Redesigning a minibinder against the flagellar brake protein YcgR

The target is the flagellar brake protein YcgR from Paracandidimonas soli; the sequence used may be one domain of it.

Target sequence: MSHHDPDLQITAPLEILSVLRSLEERNTLIHLHVPGRQLAIITTVLQIDDGKQTIIIDNASEDDLNNRLLRASSLSMEAQLDRIRILFSVNGVRASMFDGKPALEIPFPDSITRLQRREYYRIDIPLSDTATCAMQLPVQPYTLKLSIRDISCGGLSLLDQDHVLEKSLGTVFDYCTLQLPEQPPLKLSMKVVRAVPEKLANEKVILRVGCAFINISNPARMQLQRYVSQLERKAIARQRGLD

Starting binder, a 94-residue minibinder: MYLVFKRLFNKMLRIVEEDDDEELTEEEKEELKKHLRRLRRLYRSGESDEEEYKEIIEDIREFLRDHPRIGFRLYRIIENLVEVIEDRFGIDLN

Structure prediction before any mutation:
């Protein structure tokens, strides 16, 4: 139950339209399934008609799947915008066309649920706390030690001032040690999944490196979960106590 | 399914051609476009050749690892295309 907030339902028409426009602009993949049936496809928003309150989405790859979808009375839709899970349902689906090709038409949903997903929820580590990640580099065994900017149960981001990890996208580091505030050292493997240049006030360009944890042992997972929960509770208390 | 692939593919081409950070030389842009066009050609053929897809996807991923700024901009789109291909053909590209 932890951070699920059922009151984050969006029912205002302009807010619903805004979410749908975001899905369209970013070509976000939408996982569509028919409740109670083993029928699911991946689709995207092709067009939004605000006047008719309808959405054109891409159809399934096979005619049989499309025919089965056309018989559904309800569709469930799930998508991811950044770190927010988007959920909505629509009643009915009709055959349509887009750019001269077959497509599907669905009505606007009456509401959209926005959820912060736990596994995607990153928490900044306060600047007053020292948290570091030591990584063993494969060439000339060398331990690289970088500051951790934020962390979740599924990953973290690192500040790479010297661009050591510039060409490491996709690389797996099997011998990483996290030193989190007031915690025993935490050993795990992780994969570099993102590197973003960031310009500091002194004009220096650093890399902000995103990593995903892989093959975490159960003890390490439990330790990580406890620390992330602690950070989360502190962040919530500050928001509620200092607002 | 063709329209979602087309939308994602065209977004990648636009990002490569606009390379605002001047990270890529013109030769490097053409190298990446060559891999992208190989991917599109295979997808349009309707073939489910898992090994050829893996080869093309790895060539793209290797290129993105060598060019981290544009790699960051394209990484998510490439992985979405992998998901679309996997869904269409029932194959595993990882």
């Amino acid at each position: 139950m932890s951070h699920h907030d059922p009151d984050l339902q969006i029912t205002a028409p302009l807010e619903i339209l805004s979410v749908l426009r975001s899905l369209e602009e970013r070509n976000t993949l939408i996982h569509l399934h028919v409740p109670g049936r083993q029928l699911a496809i991946i689709t995207t928003v092709l067009q939004i008609d605000d006047g008719k309150q309808t959405i054109i989405i891409d159809n399934a790859s096979e005619d049989d799947l499309n025919n089965r979808l056309l018989r559904a009375s309800s569709l469930s839709m799930e998508a991811q915008l950044d770190r927010i899970r988007i959920l909505f349902s629509v009643n009915g689906v009709r055959a349509s066309m887009f750019d001269g090709k077959p497509a599907l038409e669905i009505p606007f949903p009456d509401s959209i649920t926005r959820l912060q997903r736990r596994e995607y929820y990153r928490i900044d580590i306060p600047l007053s706390d020292t948290a570091t990640c030591a990584m063993q580099l494969p060439v000339q065994p060398y331990t690289l030690k970088l500051s951790i900017r934020d962390i979740s149960c599924g990953g973290l981001s690192l500040l790479d001032q010297d661009h050591v990890l510039e060409k490491s996208l996709g690389t797996v580091f099997d011998y990483c040690t996290l030193q989190l505030p007031e915690q025993p050292p935490l050993k795990l493997s992780m994969k570099v999944v993102r590197a973003v240049p960031e310009k500091l006030a002194n004009e220096k360009v650093i890399l902000r490196v995103g990593c995903a944890f892989i093959n975490i042992s159960n003890p390490a997972r439990m330790q990580l979960q406890r620390y992330v929960s602690q950070l989360e509770r502190k962040a919530i208390a500050r928001q509620r106590g200092l607002d | 399914m063709y329209l979602v692939f087309k939308r994602l593919f065209n977004k990648m081409l636009r990002i490569v051609e606009e390379d605002d950070d001047e990270e890529l030389t013109e030769e490097e842009k053409e190298e990446l476009k060559k891999h992208l066009r190989r991917l599109r050609r295979l997808y349009r053929s309707g073939e489910s050749d898992e090994e050829e897809y893996k080869e093309i996807i790895e060539d793209i991923r290797e290129f993105l690892r060598d060019h981290p700024r544009i790699g960051f901009r394209l990484y998510r789109i490439i992985e979405n295309l992998v998901e679309v291909i996997e869904d269409r053909f029932g194959i595993d590209l990882n």

Both the structures and the outcomes below are computed by a structure prediction model, not measured, and may not reflect real binding.

Should E83→V be adopted, the target is predicted to be held more weakly. E83 sits on helix 4 of the binder, where it packs against the target's L29 and I42 and hydrogen-bonds to the target's H31. The model gives V83 no reliable placement, so its own contacts cannot be read. Valine can still offer a nonpolar surface to L29 and I42, but its side chain cannot hydrogen-bond to H31, and that is the likely cost. The parent is unchanged.

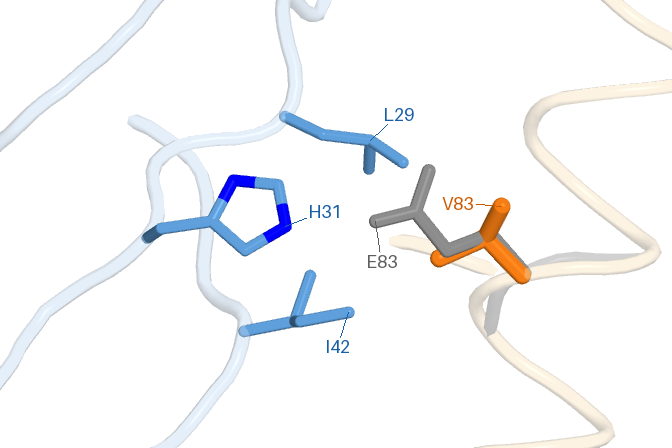
Close-up of E83→V, with the old side chain in gray, the new one in orange and the target's L29, H31 and I42 in blue. Here and below, any dashes link polar atoms that lie close in one sampled model; the text follows the consensus of the predictions, so the two can differ.

Variant D87→V is annotated as affinity-lowering, again as a prediction. D87 lies one helical turn beyond E83 on helix 4 and packs on the target's I42. A nonpolar valine beside an isoleucine looks reasonable on paper, yet the model does not settle on a position for V87. The contacts therefore do not explain the loss, and the parent stays as it was.

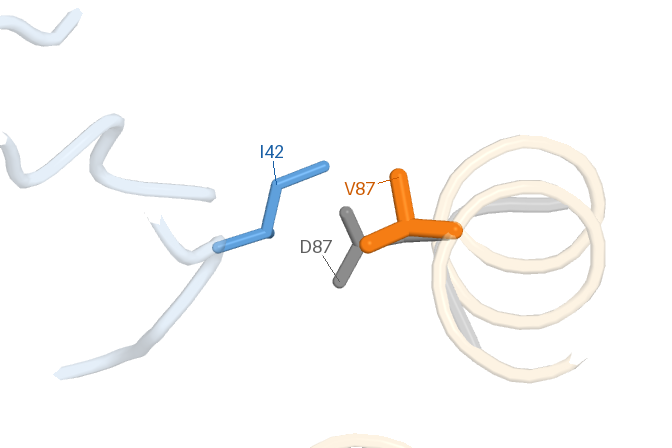
Close-up of D87→V, showing the old and new side chains near the target's I42.

In the Y75→F variant, the interaction with the target is predicted to be preserved, with the two designs ranking about level. Y75, on helix 4, has no steady contact with the target, and neither does F75. The substitution only removes a hydroxyl group, which probably matters little at a position that does not touch the partner. The modelled pose does shift, and the binder's L3 loses its packing on the target's F98. With no gain to show, the candidate is not carried forward.

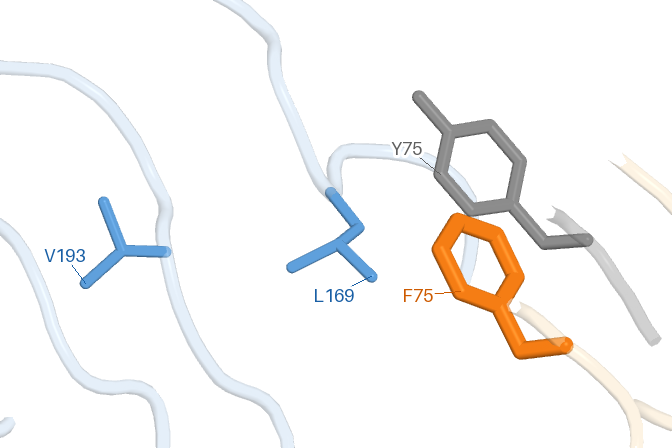
Close-up of Y75→F, drawn with the target's L169 and V193.

If the binder takes on R7→E, its engagement with the target will likely be impaired. R7 is a helix 1 residue that packs on the target's N27 and L46, and its side chain hydrogen-bonds to the backbone of L46. E7 has no dependable position in the model. Glutamate is shorter and carries the opposite charge, so it probably cannot replace what arginine does here. The parent keeps R7.

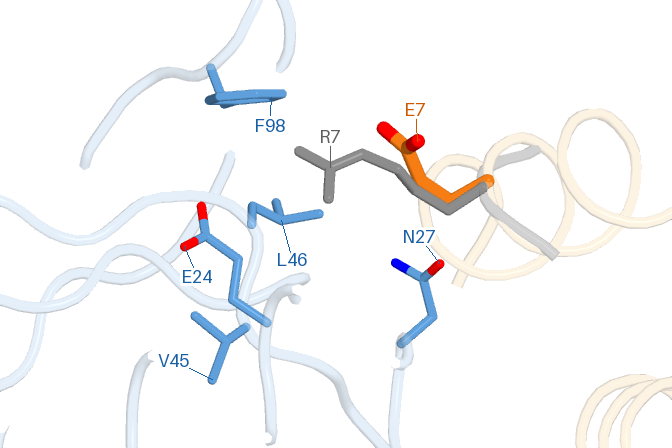
Close-up of R7→E, drawn with the target's E24, N27, V45, L46 and F98.

Should R65→L and F72→V be adopted together, the target is predicted to be held about equally tightly. In the parent, neither R65 on helix 3 nor F72 on helix 4 has a steady contact with the target. In the candidate, L65 packs on the target's M222 and V72 on its N218. These new contacts bring no predicted benefit, perhaps because they lie at the margin of the interface. As the two substitutions came together, their separate effects are unknown, and the parent is retained.

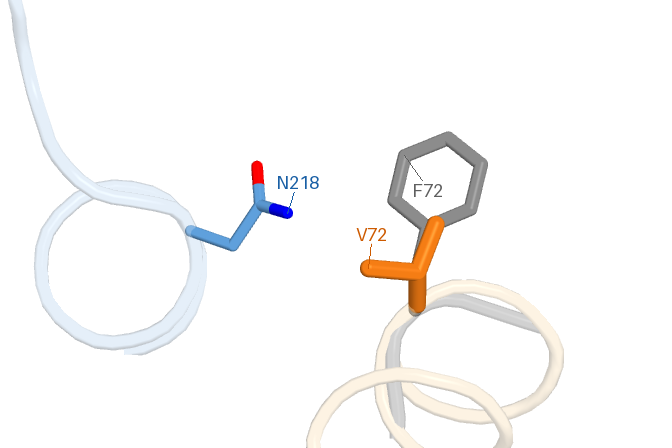
Close-up of F72→V from the double variant, drawn with the target's N218.

Variant L8→V is annotated as affinity-lowering by the prediction. L8, on helix 1, makes only light contact with the target's N27 and L29. V8 is a smaller nonpolar residue, and the model cannot place it with confidence. The shorter side chain may give up what little reach leucine had, though so slight a contact hardly accounts for the result. L8 remains in the parent.

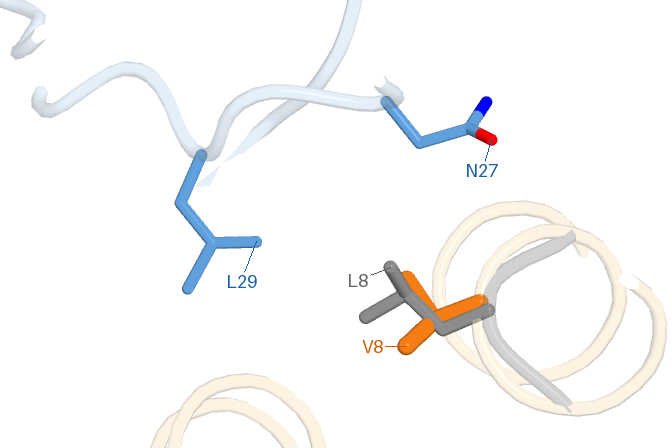
Close-up of L8→V, drawn with the target's N27 and L29.

In the R7→T variant, the interaction with the target is predicted to be weakened. This is the same helix 1 position tried above with glutamate, where the parent's arginine packs on N27 and L46 and hydrogen-bonds to the backbone of L46. T7 is uncharged and much shorter, and its position is uncertain in the model. Since glutamate and threonine both fare worse, the length and positive charge of arginine are the likely assets here. The parent does not change.

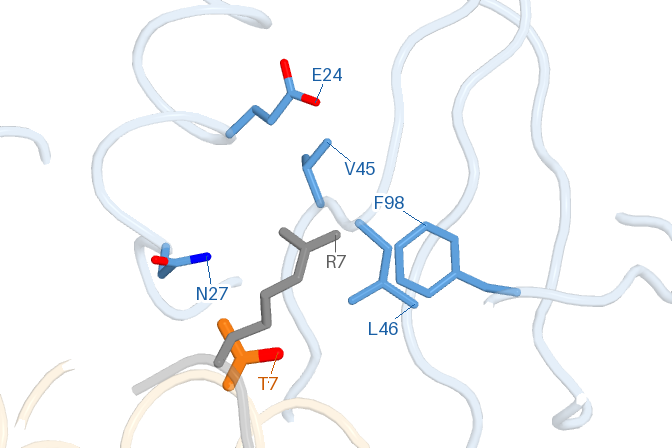
Close-up of R7→T, drawn with the target's E24, N27, V45, L46 and F98.

If the binder takes on K11→R, its engagement with the target will likely be impaired. K11 is on helix 1, at the edge of the contact area, where it lightly touches the target's E25, R26 and N27. The model offers no trustworthy position for R11. The substitution keeps the positive charge and adds bulk, and more bulk beside the target's own R26 may be unwelcome, but contacts this light leave the cause open. K11 stays in the parent.

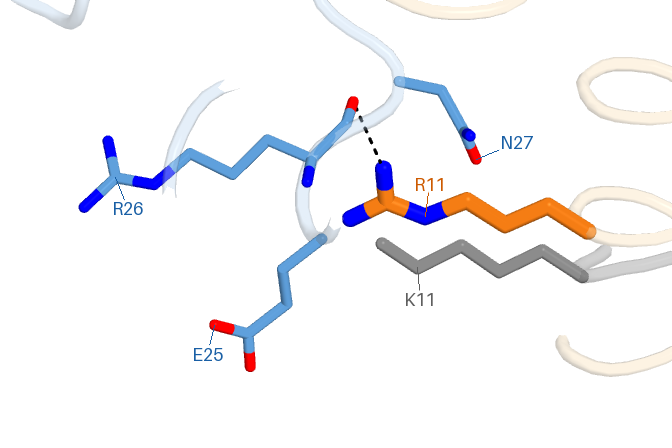
Close-up of K11→R, drawn with the target's E25, R26 and N27.

Should R65→Y and V84→E be adopted together, the target is predicted to be held more weakly. R65, on helix 3, has no steady contact with the target, whereas V84, on helix 4, packs on the target's L29. Neither new side chain is placed reliably. A charged glutamate against a leucine is a plausible source of trouble, but this pair alone cannot show which substitution is responsible. The parent is kept.

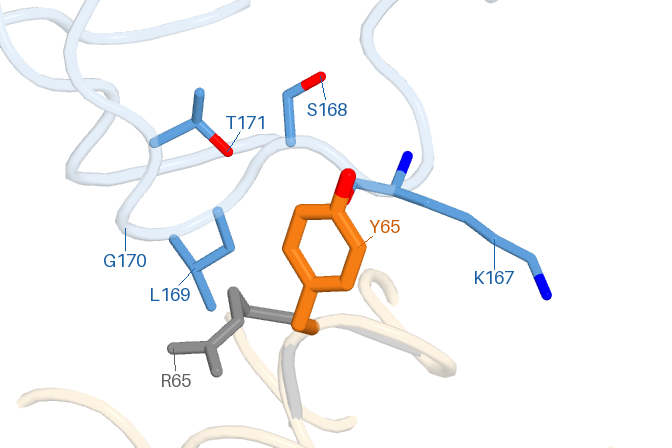
Close-up of R65→Y from the double variant, drawn with the target's K167, S168, L169, G170 and T171.

Variant P68→K is annotated as affinity-lowering, a computed result like the others. P68 is in helix 4 and has no steady contact with the target. K68 cannot be positioned with confidence, so there is no contact, old or new, to account for the drop. The change from a rigid nonpolar residue to a long charged one may act through the binder's own fold, but that is a guess. The parent retains P68.

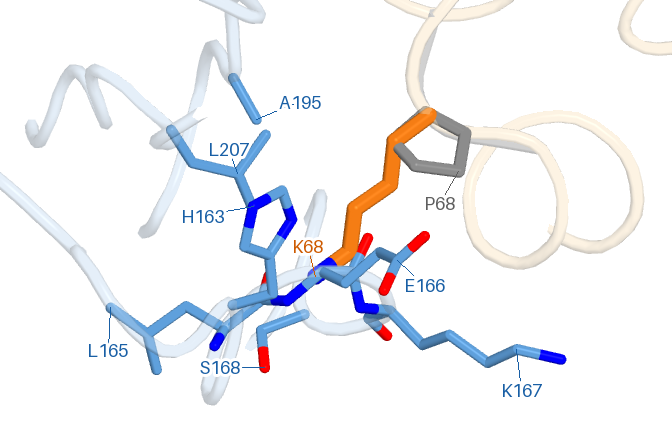
Close-up of P68→K, drawn with the target's H163, L165, E166, K167, S168, A195 and L207.

In the V4→W variant, the interaction with the target is predicted to be weakened. V4, on helix 1, packs on the target's T44, while its backbone hydrogen-bonds to the target's D58. The model has no firm position for W4. Tryptophan is far larger than valine, and the space beside T44 is probably too limited for it. The parent still carries V4.

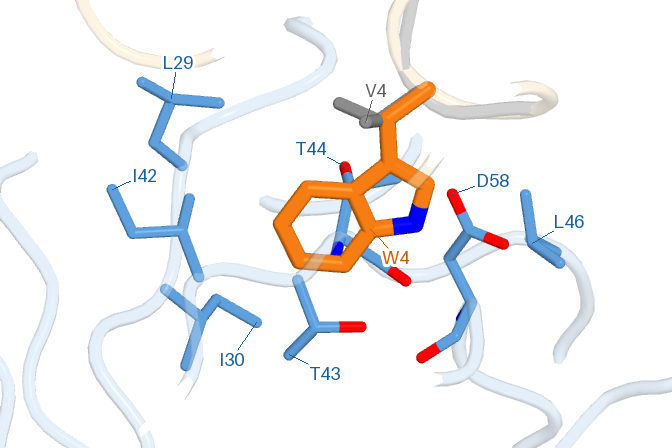
Close-up of V4→W, drawn with the target's L29, I30, I42, T43, T44, L46 and D58.

If the binder takes on L3→F, its engagement with the target will likely be greatly enhanced. L3, on helix 1, packs on the target's L46 and F98, and its backbone hydrogen-bonds to D58. F3 keeps all of this and also packs on the target's D58, D99 and K101, in a pose that has shifted somewhat. The larger aromatic side chain probably covers more of the surface around F98 than leucine could. This candidate becomes the new parent, so every later one carries F3.

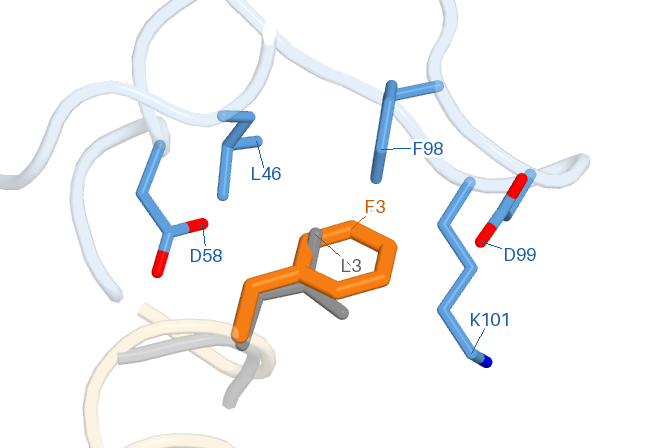
Close-up of L3→F, drawn with the target's L46, D58, F98, D99 and K101.

Should V84→E be adopted on its own, the target is predicted to be held much more weakly. V84, on helix 4, packs on the target's L29, and E84 has no reliable position. Putting a charge against a leucine is the likely fault. This trial isolates one half of the earlier R65→Y, V84→E pair and shows that V84→E is harmful by itself, at least in the present parent, which is unchanged.

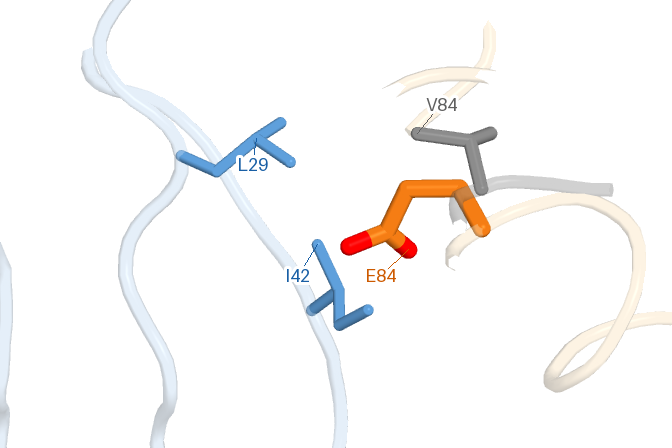
Close-up of V84→E, drawn with the target's L29 and I42.

Variant Y2→L is annotated as affinity-lowering by the model. Y2 is near the start of helix 1 and packs on the target's K101. L2 packs on K101 too, so the listed contacts do not explain the loss, although the pose shifts. One possibility is that an aromatic ring suits the positively charged lysine better than a plain nonpolar side chain does. Y2 remains in the parent.

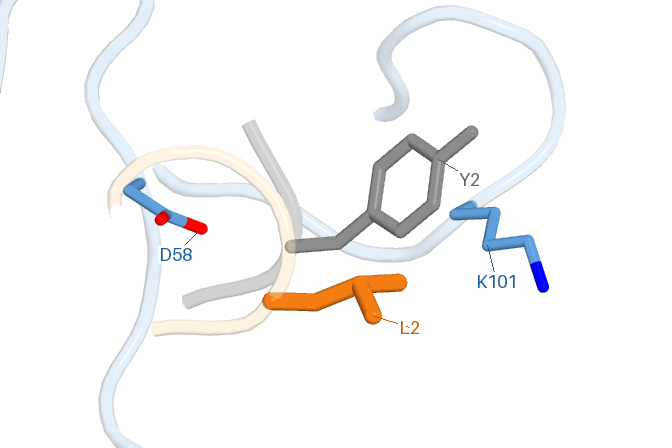
Close-up of Y2→L, drawn with the target's D58 and K101.

In the V4→R variant, the interaction with the target is predicted to be weakened, even though the contacts multiply. V4 packs on T44 and makes its backbone hydrogen bond to D58. R4 keeps both and adds packing on I42, a salt bridge with D58, and hydrogen bonds to S61 and to the backbones of I42 and N59. The contacts alone would suggest a gain. Tryptophan also failed at this position, so a large side chain may simply be unwelcome, and here the pose shifts. The parent keeps valine.

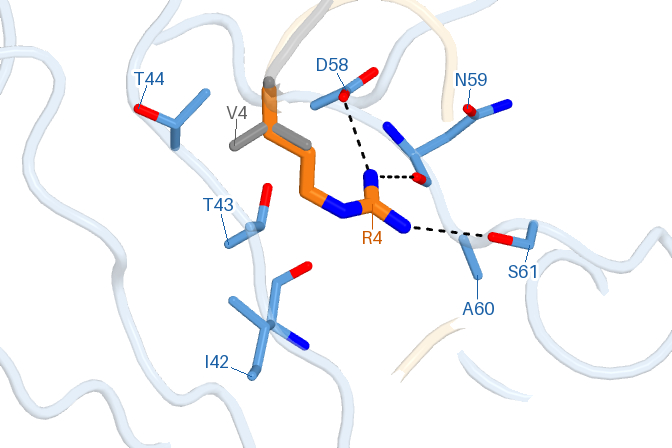
Close-up of V4→R, drawn with the target's I42, T43, T44, D58, N59, A60 and S61.

If the binder takes on K11→Q, its engagement with the target will likely be enhanced. In the current parent, K11 only brushes the target's R26. Q11 hydrogen-bonds to the target's N27 instead. Glutamine is polar but uncharged, so it can pair with asparagine without setting a second positive charge near R26, which also fits the poor result for arginine here. The candidate becomes the parent, now carrying F3 and Q11.

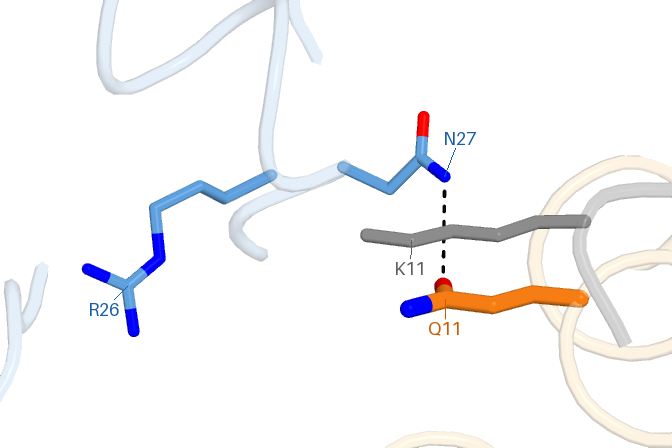
Close-up of K11→Q, drawn with the target's R26 and N27.

Should F72→V and D87→F be adopted together, the target is predicted to be held more tightly. Position 72, on helix 4, has no steady contact with the target before or after. D87 packs on I42 and its side chain hydrogen-bonds to the backbone of I42; F87 gives up that bond and packs on A40, I41 and I42. Elsewhere, the binder's M1 loses a backbone hydrogen bond to N59 and its packing on S61. The broad nonpolar ring of F87 is the likelier source of the gain, but the pair was not separated. Both substitutions enter the new parent.

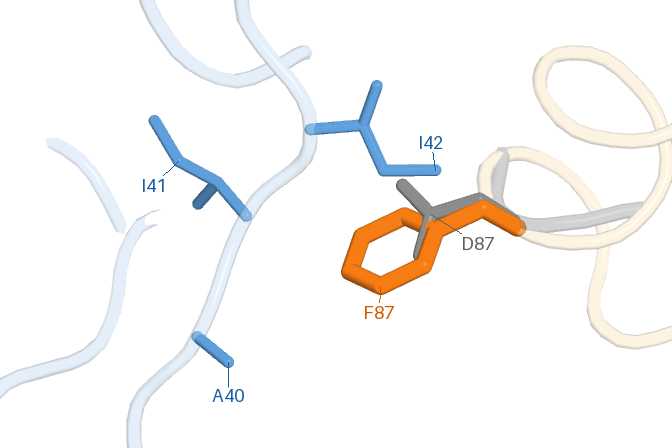
Close-up of D87→F from the double variant, drawn with the target's A40, I41 and I42.

Variant R65→L is annotated as affinity-preserving, with a predicted ranking about level with the parent. R65, on helix 3, has no steady contact with the target, while L65 packs on P219 and M222. As in the earlier pair with F72→V, nonpolar contact in this region adds nothing noticeable, perhaps because it is peripheral. The parent is not replaced.

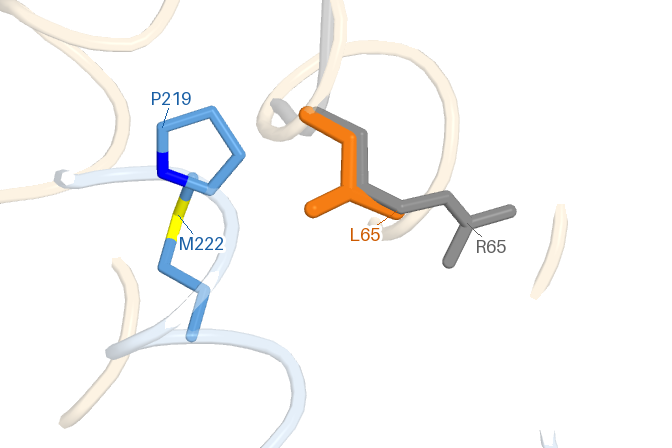
Close-up of R65→L, drawn with the target's P219 and M222.

The best design overall is therefore the parent carrying L3→F, K11→Q, F72→V and D87→F, predicted to be far better than the starting binder.

Final binder sequence: MYFVFKRLFNQMLRIVEEDDDEELTEEEKEELKKHLRRLRRLYRSGESDEEEYKEIIEDIREFLRDHPRIGVRLYRIIENLVEVIEFRFGIDLN

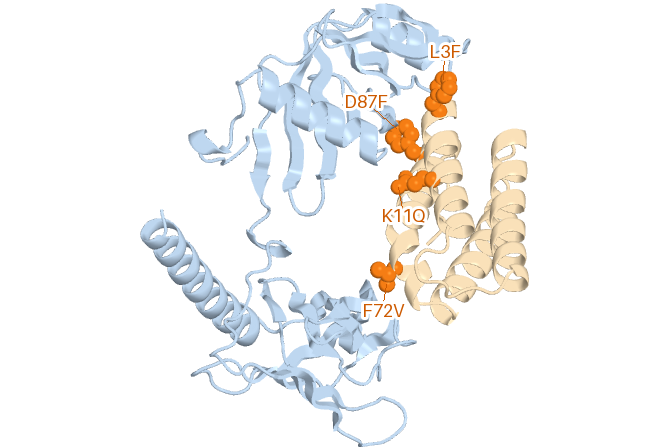
The whole final complex, with the target in pale blue, the binder in pale orange and the side chains that differ from the start as orange spheres.

For this target, the predictions favor a binder that grips with two helices. On helix 1, position 3 wants a large aromatic residue against L46, F98 and K101, and position 2 does better with tyrosine than with leucine beside K101. Position 4 favors a small nonpolar side chain near T44; tryptophan and arginine both do worse. Position 7 calls for arginine, which reaches N27 and the backbone of L46, and position 11 for an uncharged polar residue that can bond to N27.

On helix 4, position 83 favors glutamate, which can bond to H31, and position 84 a nonpolar residue against L29. Position 87 seems to want a broad aromatic side chain over A40, I41 and I42, since valine does worse there, though phenylalanine was tried only alongside F72→V.

The predictions advise against placing a charge on L29, shortening or reversing R7, or crowding position 4. They also caution against counting contacts: V4→R adds several and still loses, and L65 gains some to no effect. Positions without steady contact are not all free to change either, as P68→K suggests.